User: A methionine sits at the end of an exposed strand in Transcription elongation factor SPT4 homolog 1, from Streptophyta. How does this 93-residue minibinder meet it?

Target: MGEAPAQIPTSFGHELRACLRCRLVKTYDQFRDSGCENCPFFKIEDDHERIVDVTTPNFNGIISMMDPRRSWAARWLRIGKFAPGCYTLAVSEALPEEMQFICQQARVQYVPPKRI

Starting binder: GKVISLKKILKYFRELIYKAVNAIIYSKKRPNIVYVEFYLPDEDVTVLVRYDANEEEYTFEILEENEDLDKEEVIEEAKYLMDEIVEELVEEN

Backbone model:
């Protein structure tokens, strides 16, 4: 259960991706090796198709969230219950319907992006 | 000009250098601008500080406060902490 911090990106640039549900930012390799710490139900480890389905390189803004439980910004961004980690302020793509269904089955909330 | 380095932000987060920091907010659309949210436990206050590396200009917003707060002292402390952080995060373009 995710009381430990999520991985922090180890490199920068084009390899960064954001989770479409929780907006966690890591490298592709980190998502491939360890998945999304906040969304284990996506089961994306070693699964290229699922990684590209539930993460996006198209995101805007970065928040390095050291204390999500205390942070005013975390409450505003709806990441207060997620692990400490690097998050994006906005994604412009929605989670695919199949993955939204997986969220429903896991009884976790998914909020699709509004227009930027 | 001077810009804020995302690489350095992520490096320092990974190394857990910023103990009073709740969050660091940055966008490449405004590469000279960084926001840092501080929690000052002795004062029990949350302060959002914006720094513009080109103008060398700060703004301060006290987000959560109690009635006995010495705002001038809080801003002075927040500025001191922000100066240490921006020294590490700013790079020349």
């Amino acid at each position: 259960m995710g009381e430990a911090p999520a991985q922090i990106p180890t490199s920068f640039g084009h390899e960064l991706r954001a989770c479409l549900r929780c907006r966690l930012v890591k490298t592709y390799d980190q998502f491939r090796d360890s998945g999304c710490e906040n969304c284990p139900f996506f089961k994306i480890e070693d699964d290229h198709e699922r990684i590209v389905d539930v993460t996006t390189p198209n995101f805007n803004g970065i928040i390095s969230m050291m204390d999500p439980r205390r942070s005013w910004a975390a409450r505003w961004l709806r990441i207060g219950k997620f692990a400490p980690g690097c998050y994006t302020l906005a994604v412009s793509e929605a989670l695919p319907e199949e993955m939204q269904f997986i969220c429903q089955q896991a009884r976790v909330q998914y909020v699709p992006p509004k227009r930027i | 000009g001077k810009v804020i380095s995302l690489k350095k932000i992520l490096k320092y987060f990974r190394e857990l250098i910023y103990k009073a920091v709740n969050a660091i907010i940055y966008s490449k659309k405004r590469p000279n601008i960084v926001y840092v949210e501080f929690y000052l436990p002795d004062e029990d206050v949350t302060v959002l500080v914006r720094y513009d590396a080109n103008e060398e200009e700060y703004t301060f917003e006290i987000l959560e406060e109690n009635e006995d707060l010495d705002k001038e002292e809080v801003i002075e402390e927040a500025k001191y902490l922000m100066d240490e952080i921006v020294e590490e995060l700013v790079e020349e373009n």

Reply: That is target M66. The binder's second strand pairs with the target backbone from I62 to D67, its first helix lies against target I8, P9 and F12, and its third strand reaches target S71 and W72. All structures and effects here come from computational prediction, and none is measured.

User: What happens with K7I and I9L in the first helix, plus N22E in the second strand?

Reply: The modelled interaction gets weaker. Binder I7 still touches target F12, and L9 only grazes target S64, as before. Binder E22 loses the backbone hydrogen bond to target D67 and brings a negative charge beside it. Repulsion is plausible, though the edits are not separated.

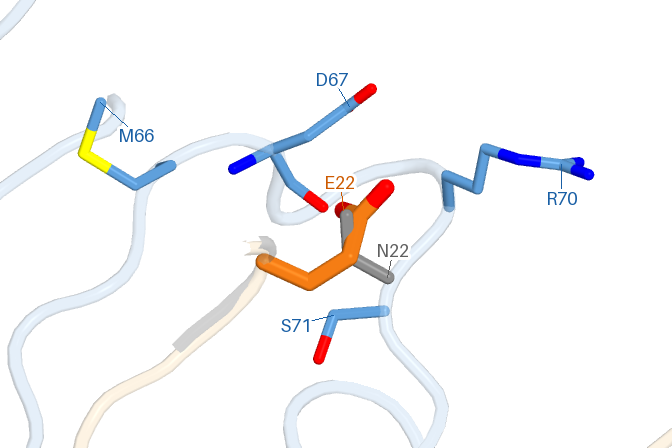
N22E near target M66, D67, R70 and S71, with the old side chain gray, the new one orange and target residues blue. The close-ups each come from a single predicted structure, whose polar contacts are dashed; a bond that most other predictions lack is treated as absent in the text.

User: And I24V, further along that strand?

Reply: Predicted affinity is about unchanged, so the incumbent, the best design so far, stays. Valine keeps the backbone bond to target S64 but no longer reaches target M66. Binder L16 and I17 now touch that methionine, perhaps compensating.

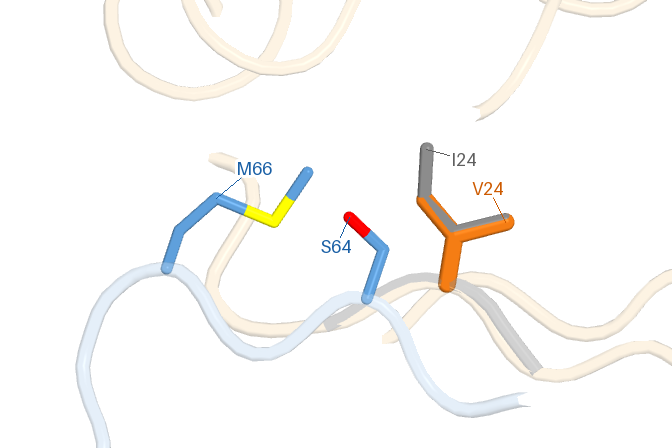
I24V with target S64 and M66.

User: What about L6M in the helix, I24P in the strand and K29H in the following loop?

Reply: These are expected to reduce affinity sharply, and the binder cannot be placed reliably. The original residues touch target I62, M66 and N60, respectively. Proline lacks the amide hydrogen used in strand pairing, so I suspect it disrupts the bond to target S64.

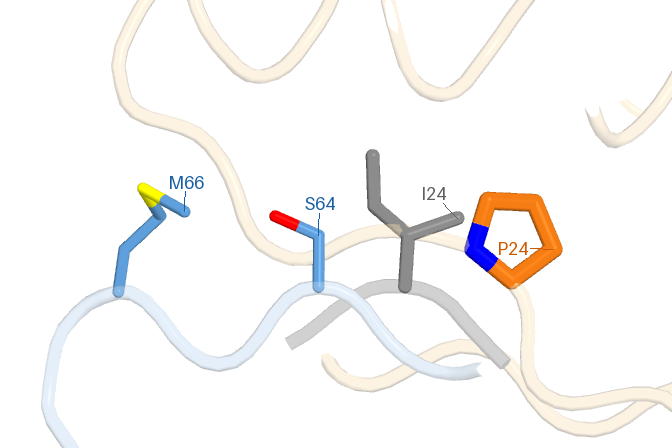
I24P beside target S64 and M66.

User: How does N22S fare?

Reply: The modelled interaction holds about level. Serine keeps the backbone bonds to target M66 and D67 while giving up contact with R70 and S71, suggesting that asparagine's side chain adds little.

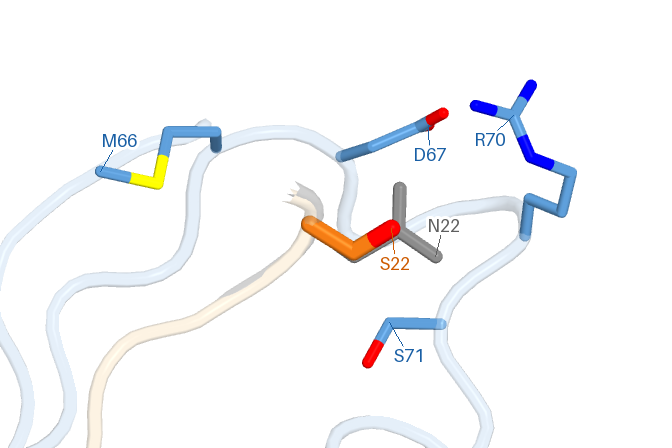
N22S with target M66, D67, R70 and S71.

User: And I25V, in the same strand?

Reply: It is expected to reduce affinity. Both residues touch target I63 and L89, so the contact partners do not explain the loss. Being a carbon shorter, valine may fill that hydrophobic patch less well.

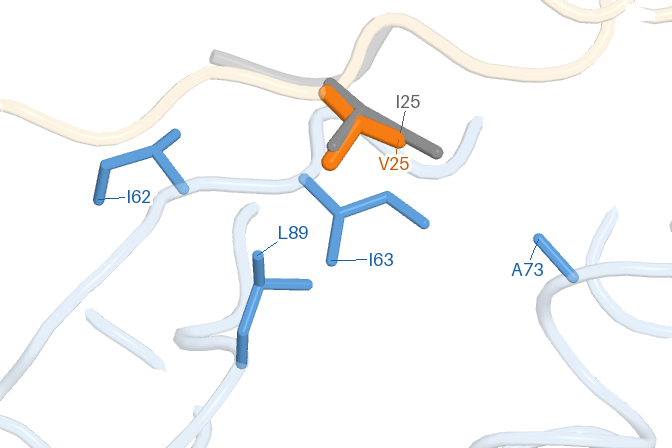
I25V among target I62, I63, A73 and L89.

User: What of Y26T in the second strand, with E37Y and Y39W in the third?

Reply: The modelled interaction gets much weaker, with no dependable placement. In the incumbent, binder Y26 pairs with target I62, Y39 touches target R70, and E37 hydrogen-bonds to target S71 and the backbone of W72 and A73. A carboxylate suits those donors, and tyrosine may be a poor substitute.

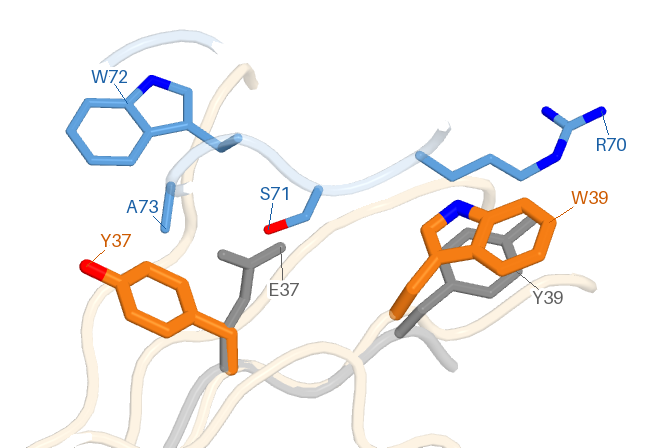
E37Y and Y39W near target R70, S71, W72 and A73.

User: Suppose the edits are K29N, E37D and Y39M?

Reply: Predicted affinity falls steeply, and the binding geometry is uncertain. Aspartate keeps the charge but may be too short for glutamate's hydrogen bonds. The side chains touching target N60 and R70 also change, so the cause is unresolved.

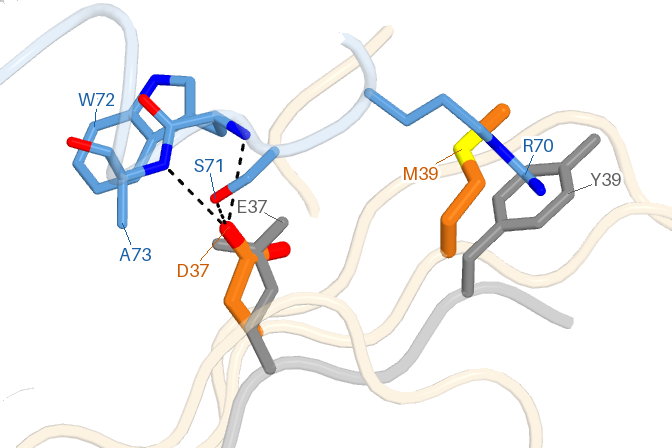
E37D and Y39M beside target R70, S71, W72 and A73.

User: What does F13Y in the helix do, alongside the loop edits L63R and E64T?

Reply: Together they weaken the modelled interaction. Binder Y13 gains hydrogen bonds to the backbone of target M65 and G85 but loses contact with P84. Binder R63 still touches target W72, while T64 gives up the salt bridge to target R75. No edit can be blamed individually.

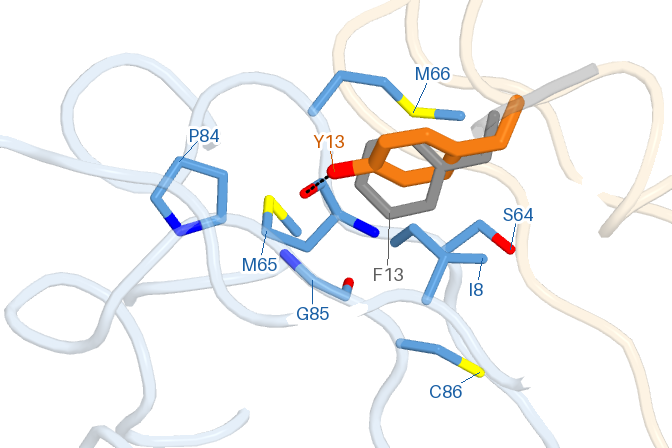
F13Y among target I8, S64, M65, M66, P84, G85 and C86.

User: And S27Q, just past the second strand, with E37S and Y39W?

Reply: A large drop in affinity is expected, and no trustworthy arrangement emerges. Binder S27's hydrogen bond to target N60 is at stake, and serine at 37 probably cannot reach glutamate's partners. These replacements of E37 all accompany edits to Y39, so the two effects remain entangled.

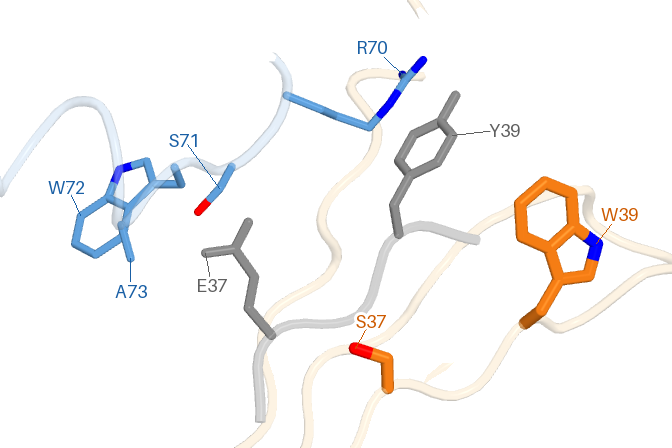
E37S and Y39W laid onto the earlier design's pose, near target R70, S71, W72 and A73.

User: How about R14F in the helix, A23R in the strand, and S27D?

Reply: The modelled interaction becomes far weaker, leaving the binder's position unclear. Binder A23 fits against target I63 and M65, where a long, charged arginine probably lacks room. R14's contact with target I8 and S27's bond to target N60 could also matter.

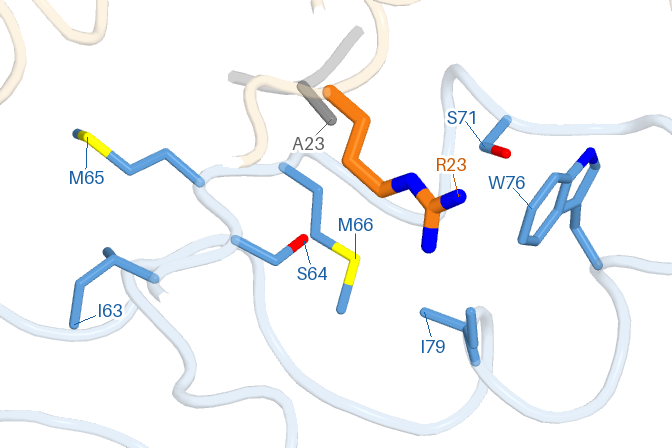
A23R with target residues including I63, M65 and W76.

User: What if A23R comes with L10A in the helix and E64D?

Reply: This too is expected to reduce affinity greatly, without a credible docked structure. Crowding at binder position 23 remains a suspect. Alanine also removes most of the side chain touching target P9, F12 and C86, and aspartate shortens the reach toward target R75.

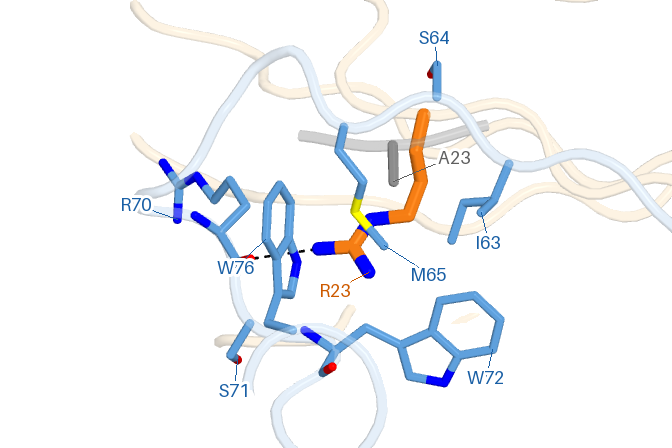
A23R near target I63, M65, W72 and W76.

User: What comes of L10F, N22W and E64I?

Reply: The modelled interaction gets stronger, and this variant becomes the incumbent. Binder F10 adds target I8 to leucine's contacts. Binder W22 lies against target D67, R70 and S71, keeping the backbone bond to M66 but not D67. The larger rings may bury enough surface to outweigh the losses, which include the salt bridge to target R75.

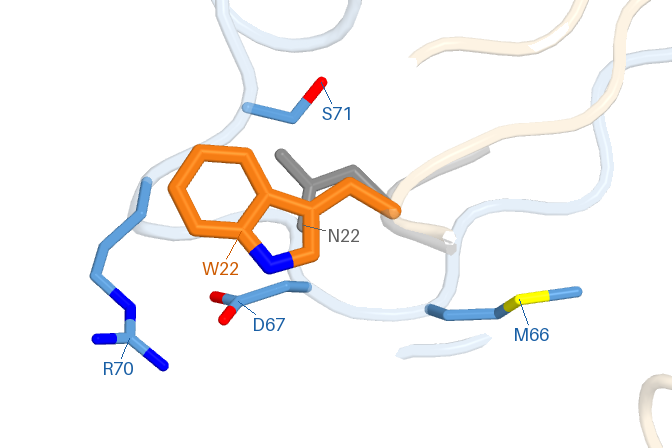
N22W with target M66, D67, R70 and S71.

User: From there, what do L6Y, F13Y and I64E do?

Reply: They are expected to reduce affinity. Binder Y6 still touches target I62, Y13 bonds to the backbone of target M65 and G85, and E64 regains target R75. However, binder F10 loses target I8 and I24 loses target M66, so the added polar bonds may come with poorer packing.

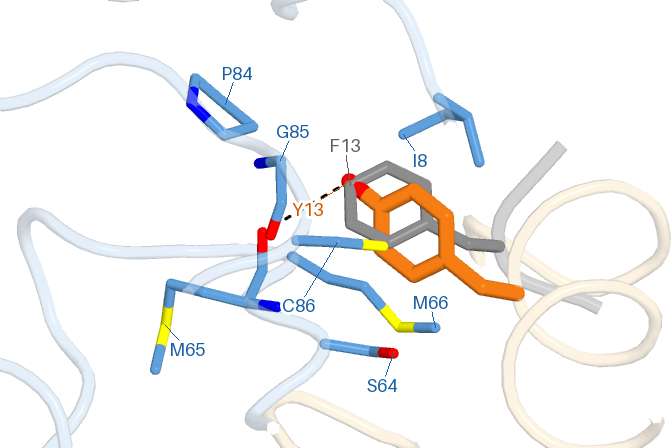
F13Y beside target I8, M65, M66 and G85.

User: And L6Y with K19L, late in the helix, and I24V?

Reply: The modelled interaction gets much weaker. Binder Y6 trades target I62 for F12, position 19 has no persistent target contact either way, and V24 loses target M66. Since I24V alone is neutral in the starting design, suspicion leans toward the helix edits.

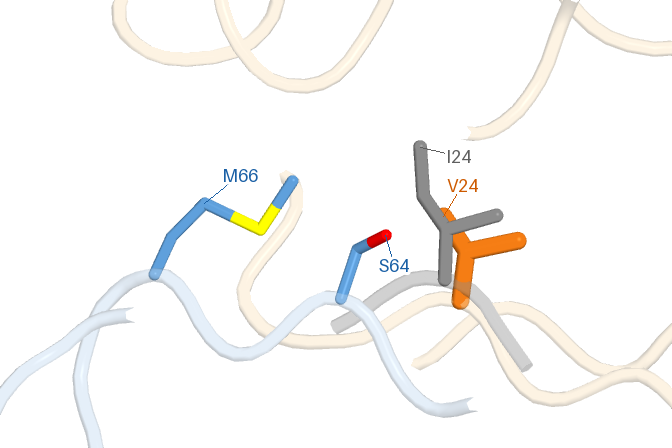
I24V near target S64 and M66.

User: What about I17K, in the same helix?

Reply: It is expected to enhance affinity and is carried forward. Neither side chain touches the target consistently, and the only gain is binder F13 meeting target C86. The contacts explain little, though lysine may suit an exposed position or subtly shift the helix.

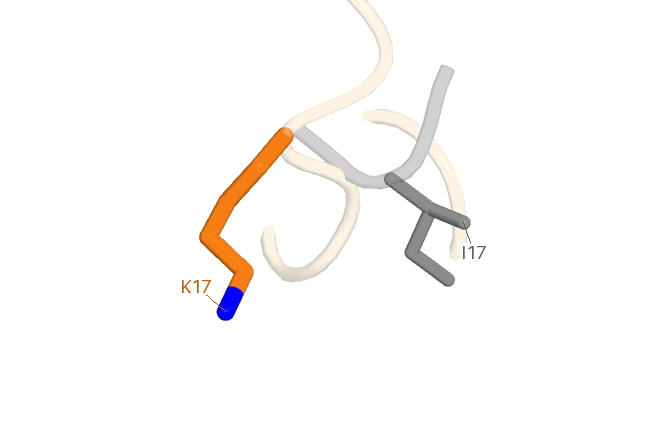
I17K, with no target residue close enough to be drawn.

User: How do L6F, W22F and A23F fare together?

Reply: Predicted affinity drops heavily, and the complex cannot be modelled with confidence. Binder L6 normally touches target F12 and I62, and W22 covers target D67, R70 and S71. Replacing A23, against target I63, with a ring may obstruct strand pairing, as arginine might.

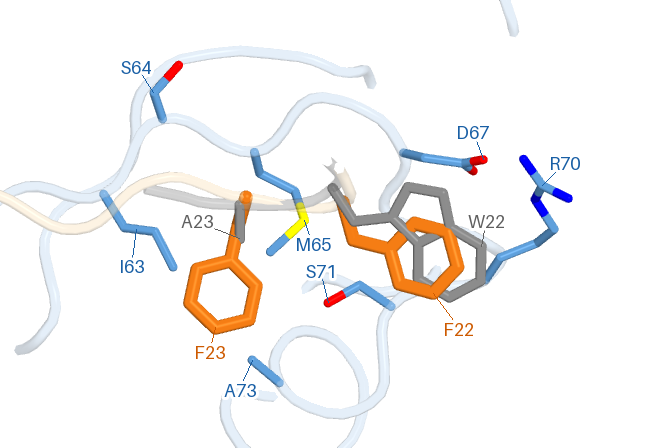
W22F and A23F with target residues including I63, M65, D67 and R70.

User: And L6Y alone?

Reply: The modelled interaction is far weaker. Leucine touches both target F12 and I62, whereas tyrosine keeps only I62. A rigid ring with a polar tip seems to fit poorly between them, which may also explain the earlier variants carrying it.

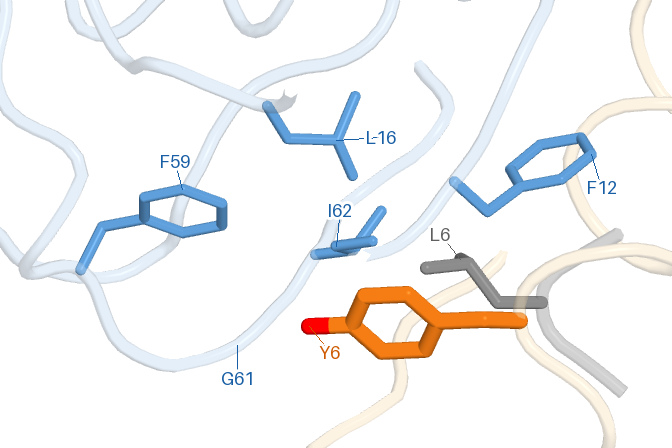
L6Y among target F12, L16, F59, G61 and I62.

User: What happens with F13Y, I24V and I64E?

Reply: They are expected to enhance affinity greatly, giving a new incumbent. Binder Y13 bonds to the backbone of target M65 and G85, while losing S64, P84 and C86. Binder V24 releases target M66, K17 now touches it, and E64 forms no lasting contact. Tyrosine makes the same bonds in weaker variants, so the gain probably depends on the combination.

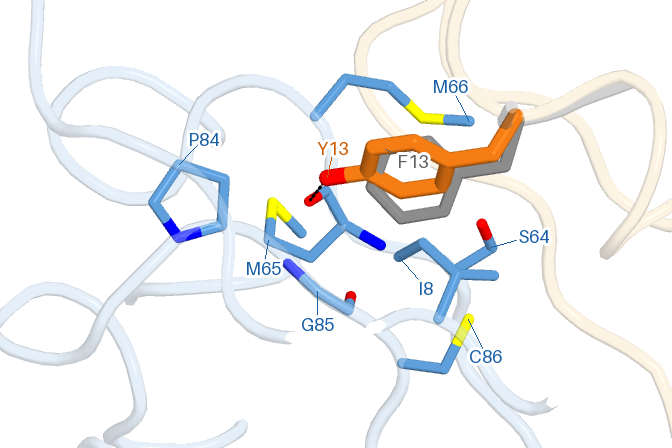
F13Y with target I8, S64, M65, M66, P84, G85 and C86.

User: Which design comes out best overall?

Reply: This last one, with a confidently predicted interface and a much stronger modelled interaction than the start. It carries L10F, F13Y, I17K, N22W and I24V, with position 64 back to glutamate.

Final binder: GKVISLKKIFKYYRELKYKAVWAVIYSKKRPNIVYVEFYLPDEDVTVLVRYDANEEEYTFEILEENEDLDKEEVIEEAKYLMDEIVEELVEEN

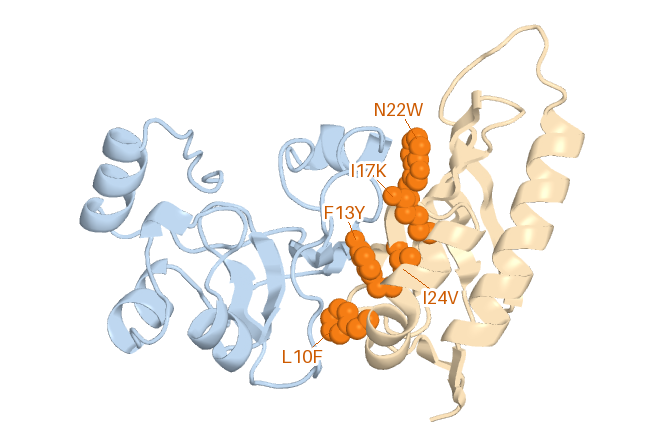
The final complex, with the target pale blue, the binder pale orange and side chains that differ from the start as orange spheres.

User: So what does this target want from a binder?

Reply: The predictions favor a strand pairing with target I62, S64 and M66 through binder positions 26, 24 and 22. Along it they favor a small residue at 23, isoleucine at 25 against target I63 and L89, and valine or isoleucine at 24.

In the helix, they favor leucine at 6 against target F12 and I62, and lysine at 17. Phenylalanine at 10, tyrosine at 13 and tryptophan at 22 are supported only in combinations. Glutamate at 37 looks worth keeping for its bonds to target S71, W72 and A73, whereas the salt bridge to target R75 appears dispensable.

They argue most directly against tyrosine at 6 and valine at 25. From combined edits, they also discourage proline in the paired strand, bulk at 23 and a negative charge beside target D67.